# Side-chain replacements in a minibinder against a DUF177 domain-containing protein

A surface that mixes charged side chains, hydrophobic groups and exposed backbone poses a problem of compensation: a binder must cover the nonpolar parts while replacing the hydrogen bonds that buried polar groups would otherwise make with water. The site examined here, on a DUF177 domain-containing protein from Chloroflexota, presented this mixture across helices, strands and loops. Variants of an 85-residue helical minibinder were each compared with the baseline, meaning the best design up to that point. All structures were predicted, and every effect came from comparing the computed quality of the interfaces, not from measurement.

Target sequence: MLFNVAGLLKSSSGIKQLEAVDGTFDVSWCGDSCSVKGTVLLVRTDSGIWASGKLQTCTPLQCGSCLRLFRQNFEIRIEEEYLPYRDLISGAIIELRDYEEAFRIDSDNLVDLTYAIREYSELAMPLAPRCERNCRGICSYCGTDLNKKNCLCTMGERDLRWGPLLDL

Starting binder sequence: MEEIRRELGELAEKGARVMLEAPERMQEVDEEYDRVYDKYQAAARALGRSAPREERLDDRRLVVRQKRFLRELFAIARARAAARQ

Modelled complex:
């Protein structure tokens, strides 16, 4: 998701450039791609470019309860500063730490929003996603998907003895 | 901000313990994590663009790393339970 900001960099501070986002990105927790759509406002600042926008993602997830695969929509709000290689006023080289290089305006005056979108998407994702509110999950003893069938663990001798305790 | 950051670290440790000992309670940890992170986000947003860029990036990366770690533990625990079938 690359955007040319050469014209914006030549503009005065405060000038804005509206960009459409429609793309895909990968995440570390699944092997399938996420989709993203929306608009981003690029604002010329004294030091570089500020990217701001609300985006809709469609994200493949594995249910934390029953392990089935599903897709969920998230709205993310990105806010990120992109810096050039040289300070826009002094011309001095701007050194960034290795992981910050993802948030740089490159030598072709391109801004890549992909890393910011990925990180904000990871922030929005719950630790234990659920495919549906009433998901019963898998049995911790035998691994049966309780949404599809009951297992013997819930119908055995233990159920007779633990029934009142389970209702507490 | 340092107090909220400490709370996030403590929640990551609690999340790992709950995952190993009582995974059925993981939704409670997730809700608590979201509440503490929302407080952090509101405080950071109140500072706006005036917050140092380096701190803002480090804070976001910290939470991303914590969530990745907990998701990996959760996936391993659930895969082991499913493999018993």
């Amino acid at each position: 998701m690359l955007f040319n900001v050469a014209g914006l960099l030549k503009s005065s501070s405060g000038i804005k450039q509206l960009e459409a986002v429609d793309g895909t990105f990968d995440v570390s927790w699944c092997g399938d791609s996420c989709s993203v759509k929306g608009t981003v406002l690029l604002v010329r600042t004294d030091s570089g470019i500020w990217a701001s926008g609300k985006l809709q993602t469609c994200t493949p997830l594995q249910c934390g309860s029953c392990l089935r695969l599903f897709r969920q929509n998230f709205e993310i709000r990105i806010e990120e500063e992109y810096l050039p290689y040289r300070d826009l006023i002094s011309g001095a080289i701007i050194e960034l730490r290795d992981y910050e290089e993802a948030f740089r305006i490159d030598s072709d005056n391109l801004v890549d929003l992909t890393y910011a979108i990925r990180e904000y998407s990871e922030l929005a994702m719950p630790l234990a996603p659920r495919c549906e509110r009433n998901c019963r999950g898998i049995c911790s003893y035998c691994g049966t998907d309780l949404n599809k069938k009951n297992c013997l663990c819930t119908m055995g001798e233990r159920d007779l003895r633990w029934g009142p305790l389970l209702d507490l | 901000m340092e107090e909220i950051r400490r709370e996030l670290g403590e929640l990551a440790e609690k999340g790992a313990r709950v995952m190993l000992e009582a995974p059925e309670r993981m939704q409670e940890v997730d809700e608590e994590y979201d509440r503490v992170y929302d407080k952090y986000q509101a405080a950071a947003r109140a500072l706006g663009r005036s917050a140092p860029r380096e701190e803002r990036l480090d804070d976001r990366r910290l939470v991303v790393r914590q969530k990745r770690f907990l998701r990996e533990l959760f996936a391993i625990a659930r895969a082991r339970a499913a493999a018993r079938q």

## M26I

The M26I variant was predicted to bind about as well as the baseline. M26, on helix 2 of the binder, lay against L127 in a target loop, and isoleucine kept that contact, which suggested that either hydrophobic shape would serve. Hydrogen bonds from the binder's terminal R84 and Q85 to the backbone of target S140 and C142 disappeared without evident cost. The starting design remained the baseline.

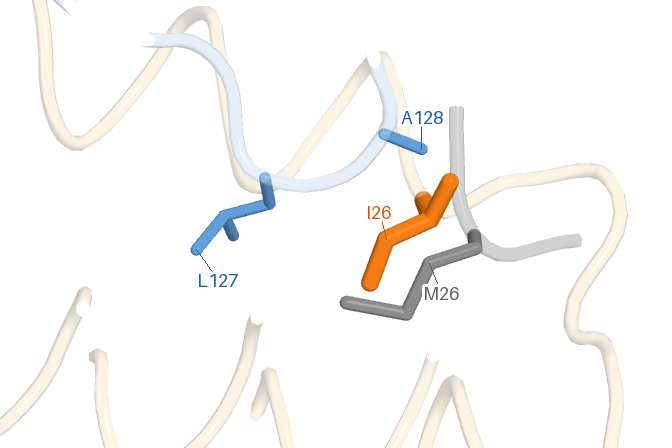
M26I beside target L127 and A128, with the old side chain in gray, the new one in orange and target residues in blue. Dashes in these pictures mark polar contacts in a single prediction; the text goes by what most predictions agree on, which may be fewer bonds.

## E54Q/K67F

When the binder carried E54Q/K67F, both on helix 3, its computed affinity held steady. Glutamine still touched target R97 but gave up the salt bridge E54 had made with it, along with an unfavorable approach to target E100. K67 had touched target L127 and donated hydrogen bonds to the backbone of L123 and M125, whereas phenylalanine only rested on L123. Binder Y33 took over both backbone partners, which may have offset the loss. Neither replacement was retained.

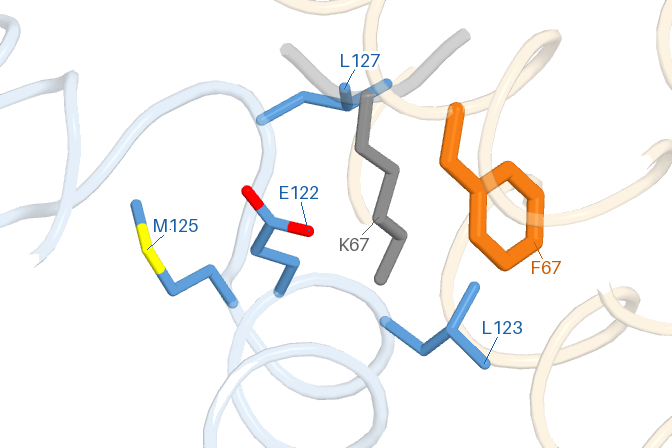
K67F with target E122, L123, M125 and L127.

## Y33N/R53E

As a result of Y33N/R53E, predicted affinity decreased. On helix 2, asparagine maintained the tyrosine's contact with target L127. On helix 3, R53 had formed salt bridges with target E81 and E100, hydrogen-bonded to the backbone of E81 and F103, and touched L83. Glutamate lost all of these and brought a negative charge near target E80 and E81. Charge reversal beside an acidic patch was the likelier cause, although no variant separated the two replacements. The pair was discarded.

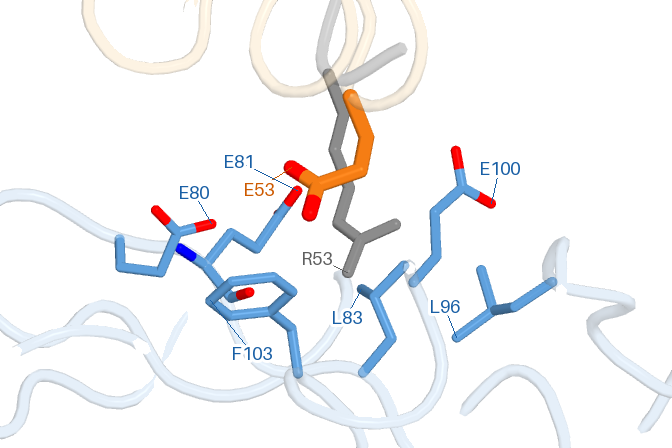
R53E among target E80, E81, L83, L96, E100 and F103.

## D30A/A81L

Once D30A/A81L was made, the modelled interaction with the target was strengthened. D30, on helix 2, had lain against target P126 and L127 and hydrogen-bonded to the backbone of L127 and A128. Alanine kept only a packing contact with L127, but binder D34, one helical turn away, now engaged the loop as D30 had. On helix 3, A81 had grazed target I138, C142 and G143, and leucine found no consistent partner.

Elsewhere, binder R45 and E54 no longer approached the like charges of target R77 and E100, while binder R56 lost its salt bridge with target E80. D34 may have been the better-placed carboxylate for the loop's backbone amides, but the gain could not be assigned to either replacement alone. Both were carried forward in the new baseline.

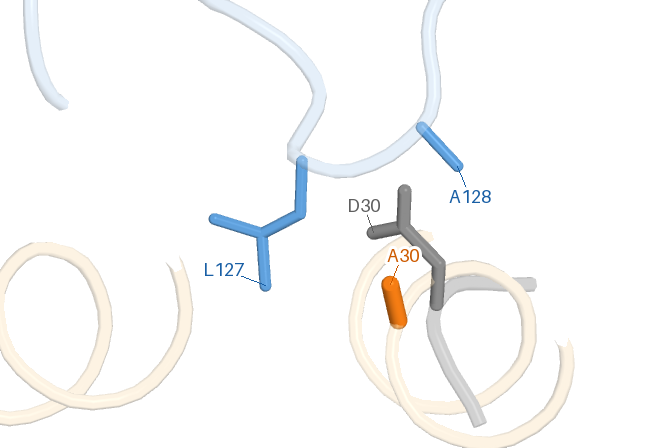
D30A near target L127 and A128, with the previous binder superimposed on the new pose.

## D58W

When introduced into this baseline, D58W had no appreciable effect on predicted binding. The helix 3 aspartate had formed a salt bridge with target R97, whereas tryptophan leaned on target Y99. Aromatic contact may have made up for the lost ion pair, although binder R53 and R56 also regained polar contacts and binder R45 again neared target R77. The replacement was not kept.

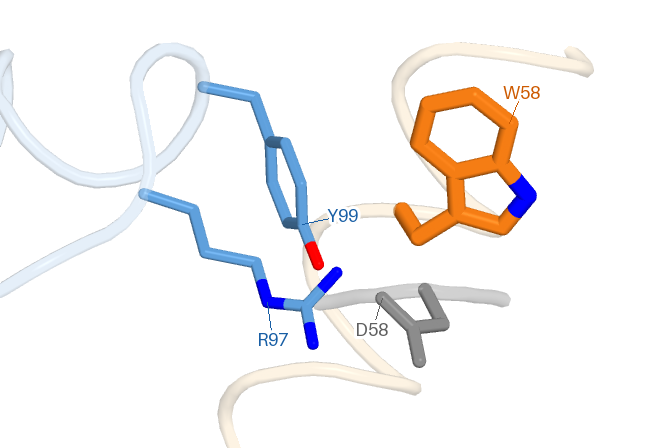
D58W with target R97 and Y99.

## D58F

The D58F variant was essentially no different from the baseline in computed binding. Phenylalanine also exchanged the salt bridge with target R97 for contact with Y99, this time without changes elsewhere. Position 58 thus appeared able to use either neighbor, the arginine through charge or the tyrosine through packing. Aspartate stayed in the baseline.

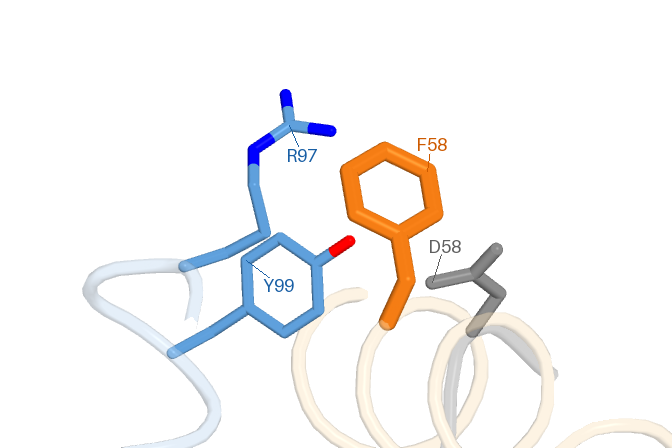
D58F with target R97 and Y99.

## L57V

With L57V in the binder, expected affinity stayed level. L57, on helix 3, had reached target Y99, E100 and F103, while the shorter valine reached only Y99. The additional packing of leucine therefore seemed to contribute little, and the baseline was unchanged.

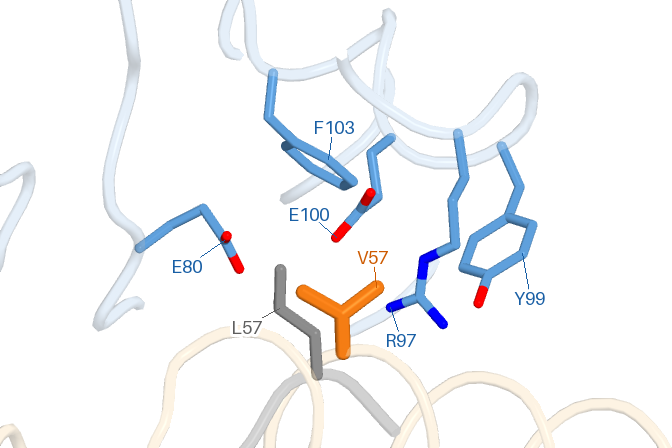
L57V among target E80, R97, Y99, E100 and F103.

## D34V

As a result of D34V, computed affinity fell. The helix 2 aspartate had packed against target P126 and L127 and hydrogen-bonded to the backbone of L127 and A128, but valine made no lasting contact with the target. Among other shifts, binder R71 lost its hydrogen bond to the backbone of target M125, and binder E54 its salt bridge with target R97. A carboxylate can accept hydrogen bonds from exposed amides and a hydrocarbon cannot, which plausibly accounted for the decline. D34 was retained.

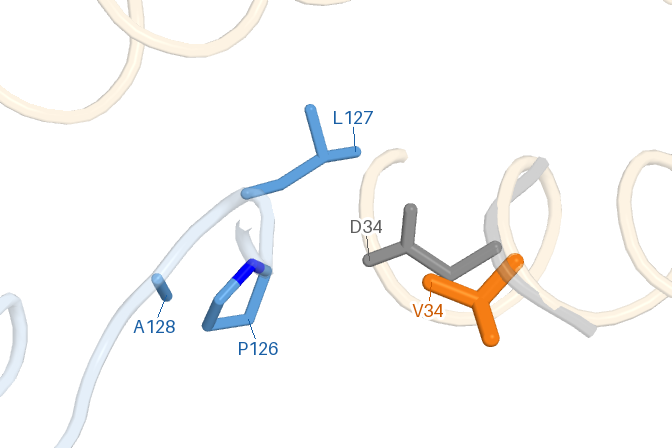
D34V beside target P126, L127 and A128.

## D34L

Once D34L was made, the predicted interaction was undermined. Leucine, although longer than valine and better suited to a helix, likewise failed to engage the target loop. The agreement between the two variants pointed to the loss of the aspartate's polar contacts, more than to side-chain length or helix stability, as the cause. The baseline again kept D34.

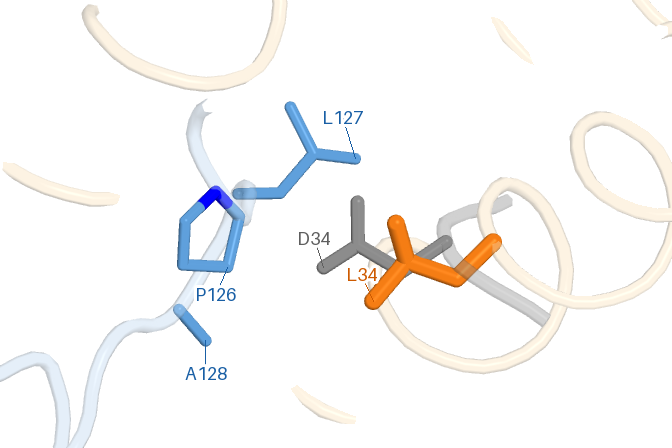
D34L beside target P126, L127 and A128.

## R68H

Introducing R68H left modelled binding about where it had been. The helix 3 arginine had paired with target E122, and histidine instead formed a hydrogen bond to target S28. Either the new bond compensated or the salt bridge had been worth little, as is common for ion pairs exposed to water. The replacement was not adopted.

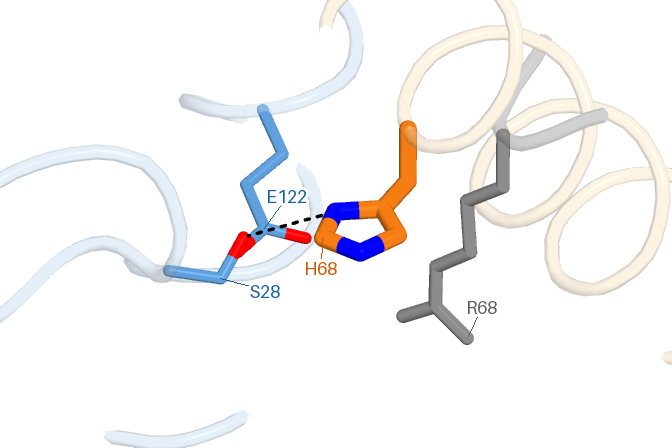
R68H with target S28 and E122.

## Q85E

The Q85E variant matched the baseline in predicted binding. In that baseline, the binder's C-terminal glutamine had no persistent target contact, and glutamate only brushed target C142, consistent with a loosely held terminus. Elsewhere, binder E31 gained a salt bridge with target R130, while binder R45 approached the like charge of target R77. Glutamine was kept.

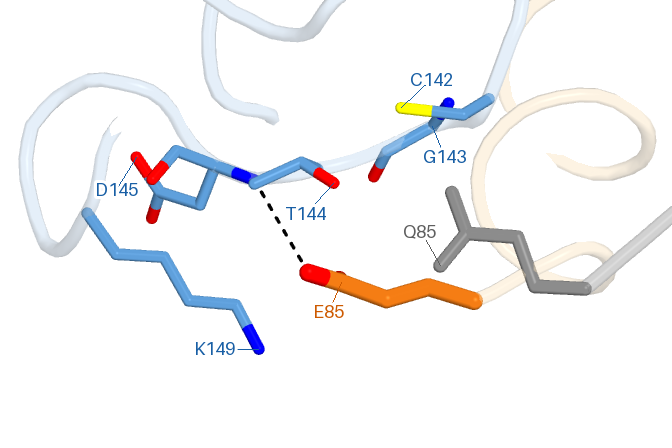
Q85E near target C142, G143, T144, D145 and K149, with the previous binder superimposed on the new pose.

## R49S/R71I

When the binder carried R49S/R71I, its expected affinity dropped. R49, in the loop between helices 2 and 3, had rested on target W50, a contact that serine did not maintain. On helix 3, R71 had touched target W29 and L127 and hydrogen-bonded to the backbone of M125. Isoleucine packed against all three, but its side chain could not donate that bond. Binder K67 and F74 also lost contact with target L127 and A128, respectively. Either replacement, or both, could have caused the decline, and neither was carried forward.

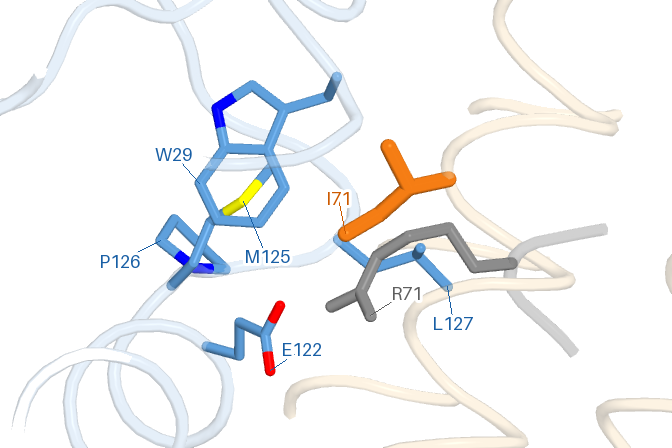
R71I among target W29, E122, M125, P126 and L127.

## L57H

Following L57H, computed affinity held. Histidine preserved the leucine's contacts with target Y99, E100 and F103 and added hydrogen bonds to E80 and E100, while binder E54 lost its salt bridge with target R97. The new bonds may only have repaid that loss and the cost of removing water from polar groups. Together with L57V, this suggested a permissive position, and leucine remained.

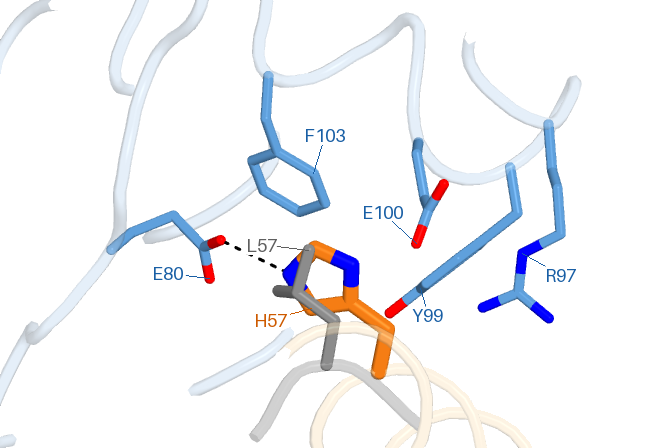
L57H among target E80, R97, Y99, E100 and F103.

## R60P

Once R60P was made, the modelled interaction was preserved at about baseline strength. R60, on helix 3, had formed salt bridges with target E80 and E119, hydrogen-bonded to Y120 and packed against E119, Y120 and L123. Proline touched only target Y99. Other contacts rearranged, with binder S50 and P52 meeting target E79 and Y120, and binder E31 pairing with target R130, while binder R49 left target W50 and binder R53 lost its salt bridge with target E81. These contacts did not readily explain the neutral result, particularly as proline tends to disrupt helices. The replacement was not retained.

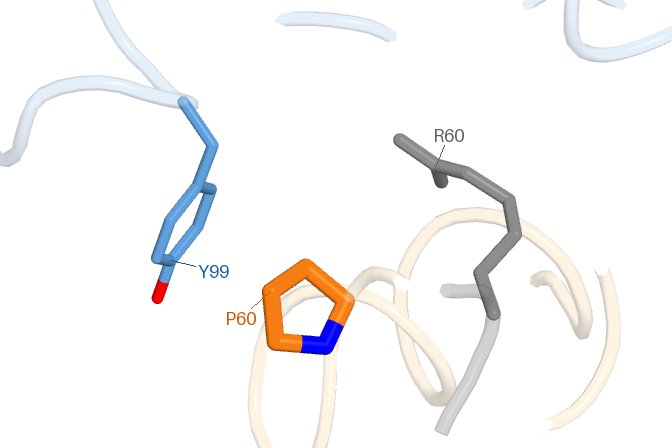
R60P near target Y99, with the previous binder superimposed on the new pose.

## F74L

When introduced into the binder, F74L improved predicted binding. The helix 3 phenylalanine had covered target L127 and A128, whereas leucine touched only L127. On helix 2, binder Q27 gained contact with target G64 and binder E31 formed a salt bridge with target R130, although binder R45 again lay near target R77. The smaller side chain may have let helix 2 settle more favorably against the target. The E31 salt bridge was unlikely to be the whole explanation, since it had also appeared in neutral and weaker variants. F74L was carried forward.

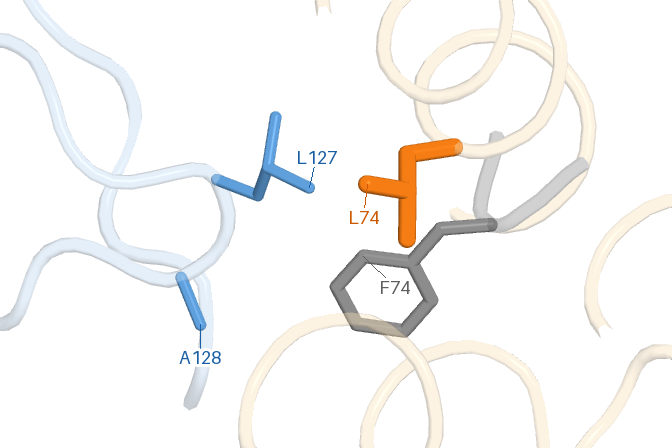
F74L beside target L127 and A128.

## D30A/F74L/A81L and the preferences of the site

The best design overall combined D30A/F74L/A81L. It was predicted to bind far better than the starting design, and its interface was modelled with confidence.

Final binder sequence: MEEIRRELGELAEKGARVMLEAPERMQEVAEEYDRVYDKYQAAARALGRSAPREERLDDRRLVVRQKRFLRELLAIARARLAARQ

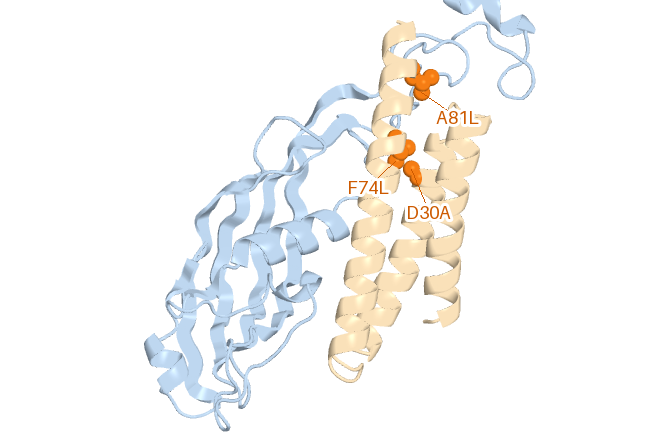
The whole final complex, with the target in pale blue, the binder in pale orange and the side chains of D30A/F74L/A81L as orange spheres.

The predictions favored a binder that surrounded target L127 with nonpolar surface while satisfying the backbone around it. Binder A30, Y33, L70 and L74 supplied the packing, with leucine preferred to phenylalanine at position 74. Alanine at 30 and leucine at 81 were supported only as a pair. Binder D34 hydrogen-bonded to the backbone of target L127 and A128, and the long donors K67 and R71 reached that of target E122, L123 and M125, although K67 was replaceable in a variant where Y33 stood in. Binder Y37, V63 and V64, none of which was varied, covered target L123.

Farther along the site, the predictions favored a positive side chain at binder position 53, facing target E81, and the retention of R49 against target W50, although the evidence for these and for R71 came from paired replacements. Binder positions 26, 54, 57, 58, 60, 68 and 85 tolerated the replacements tried, so an extensive set of contacts did not by itself mark a residue as essential. The changes to avoid, on these predictions, were an aliphatic side chain at position 34, charge reversal at 53 together with Y33N, and the joint removal of the arginines at 49 and 71.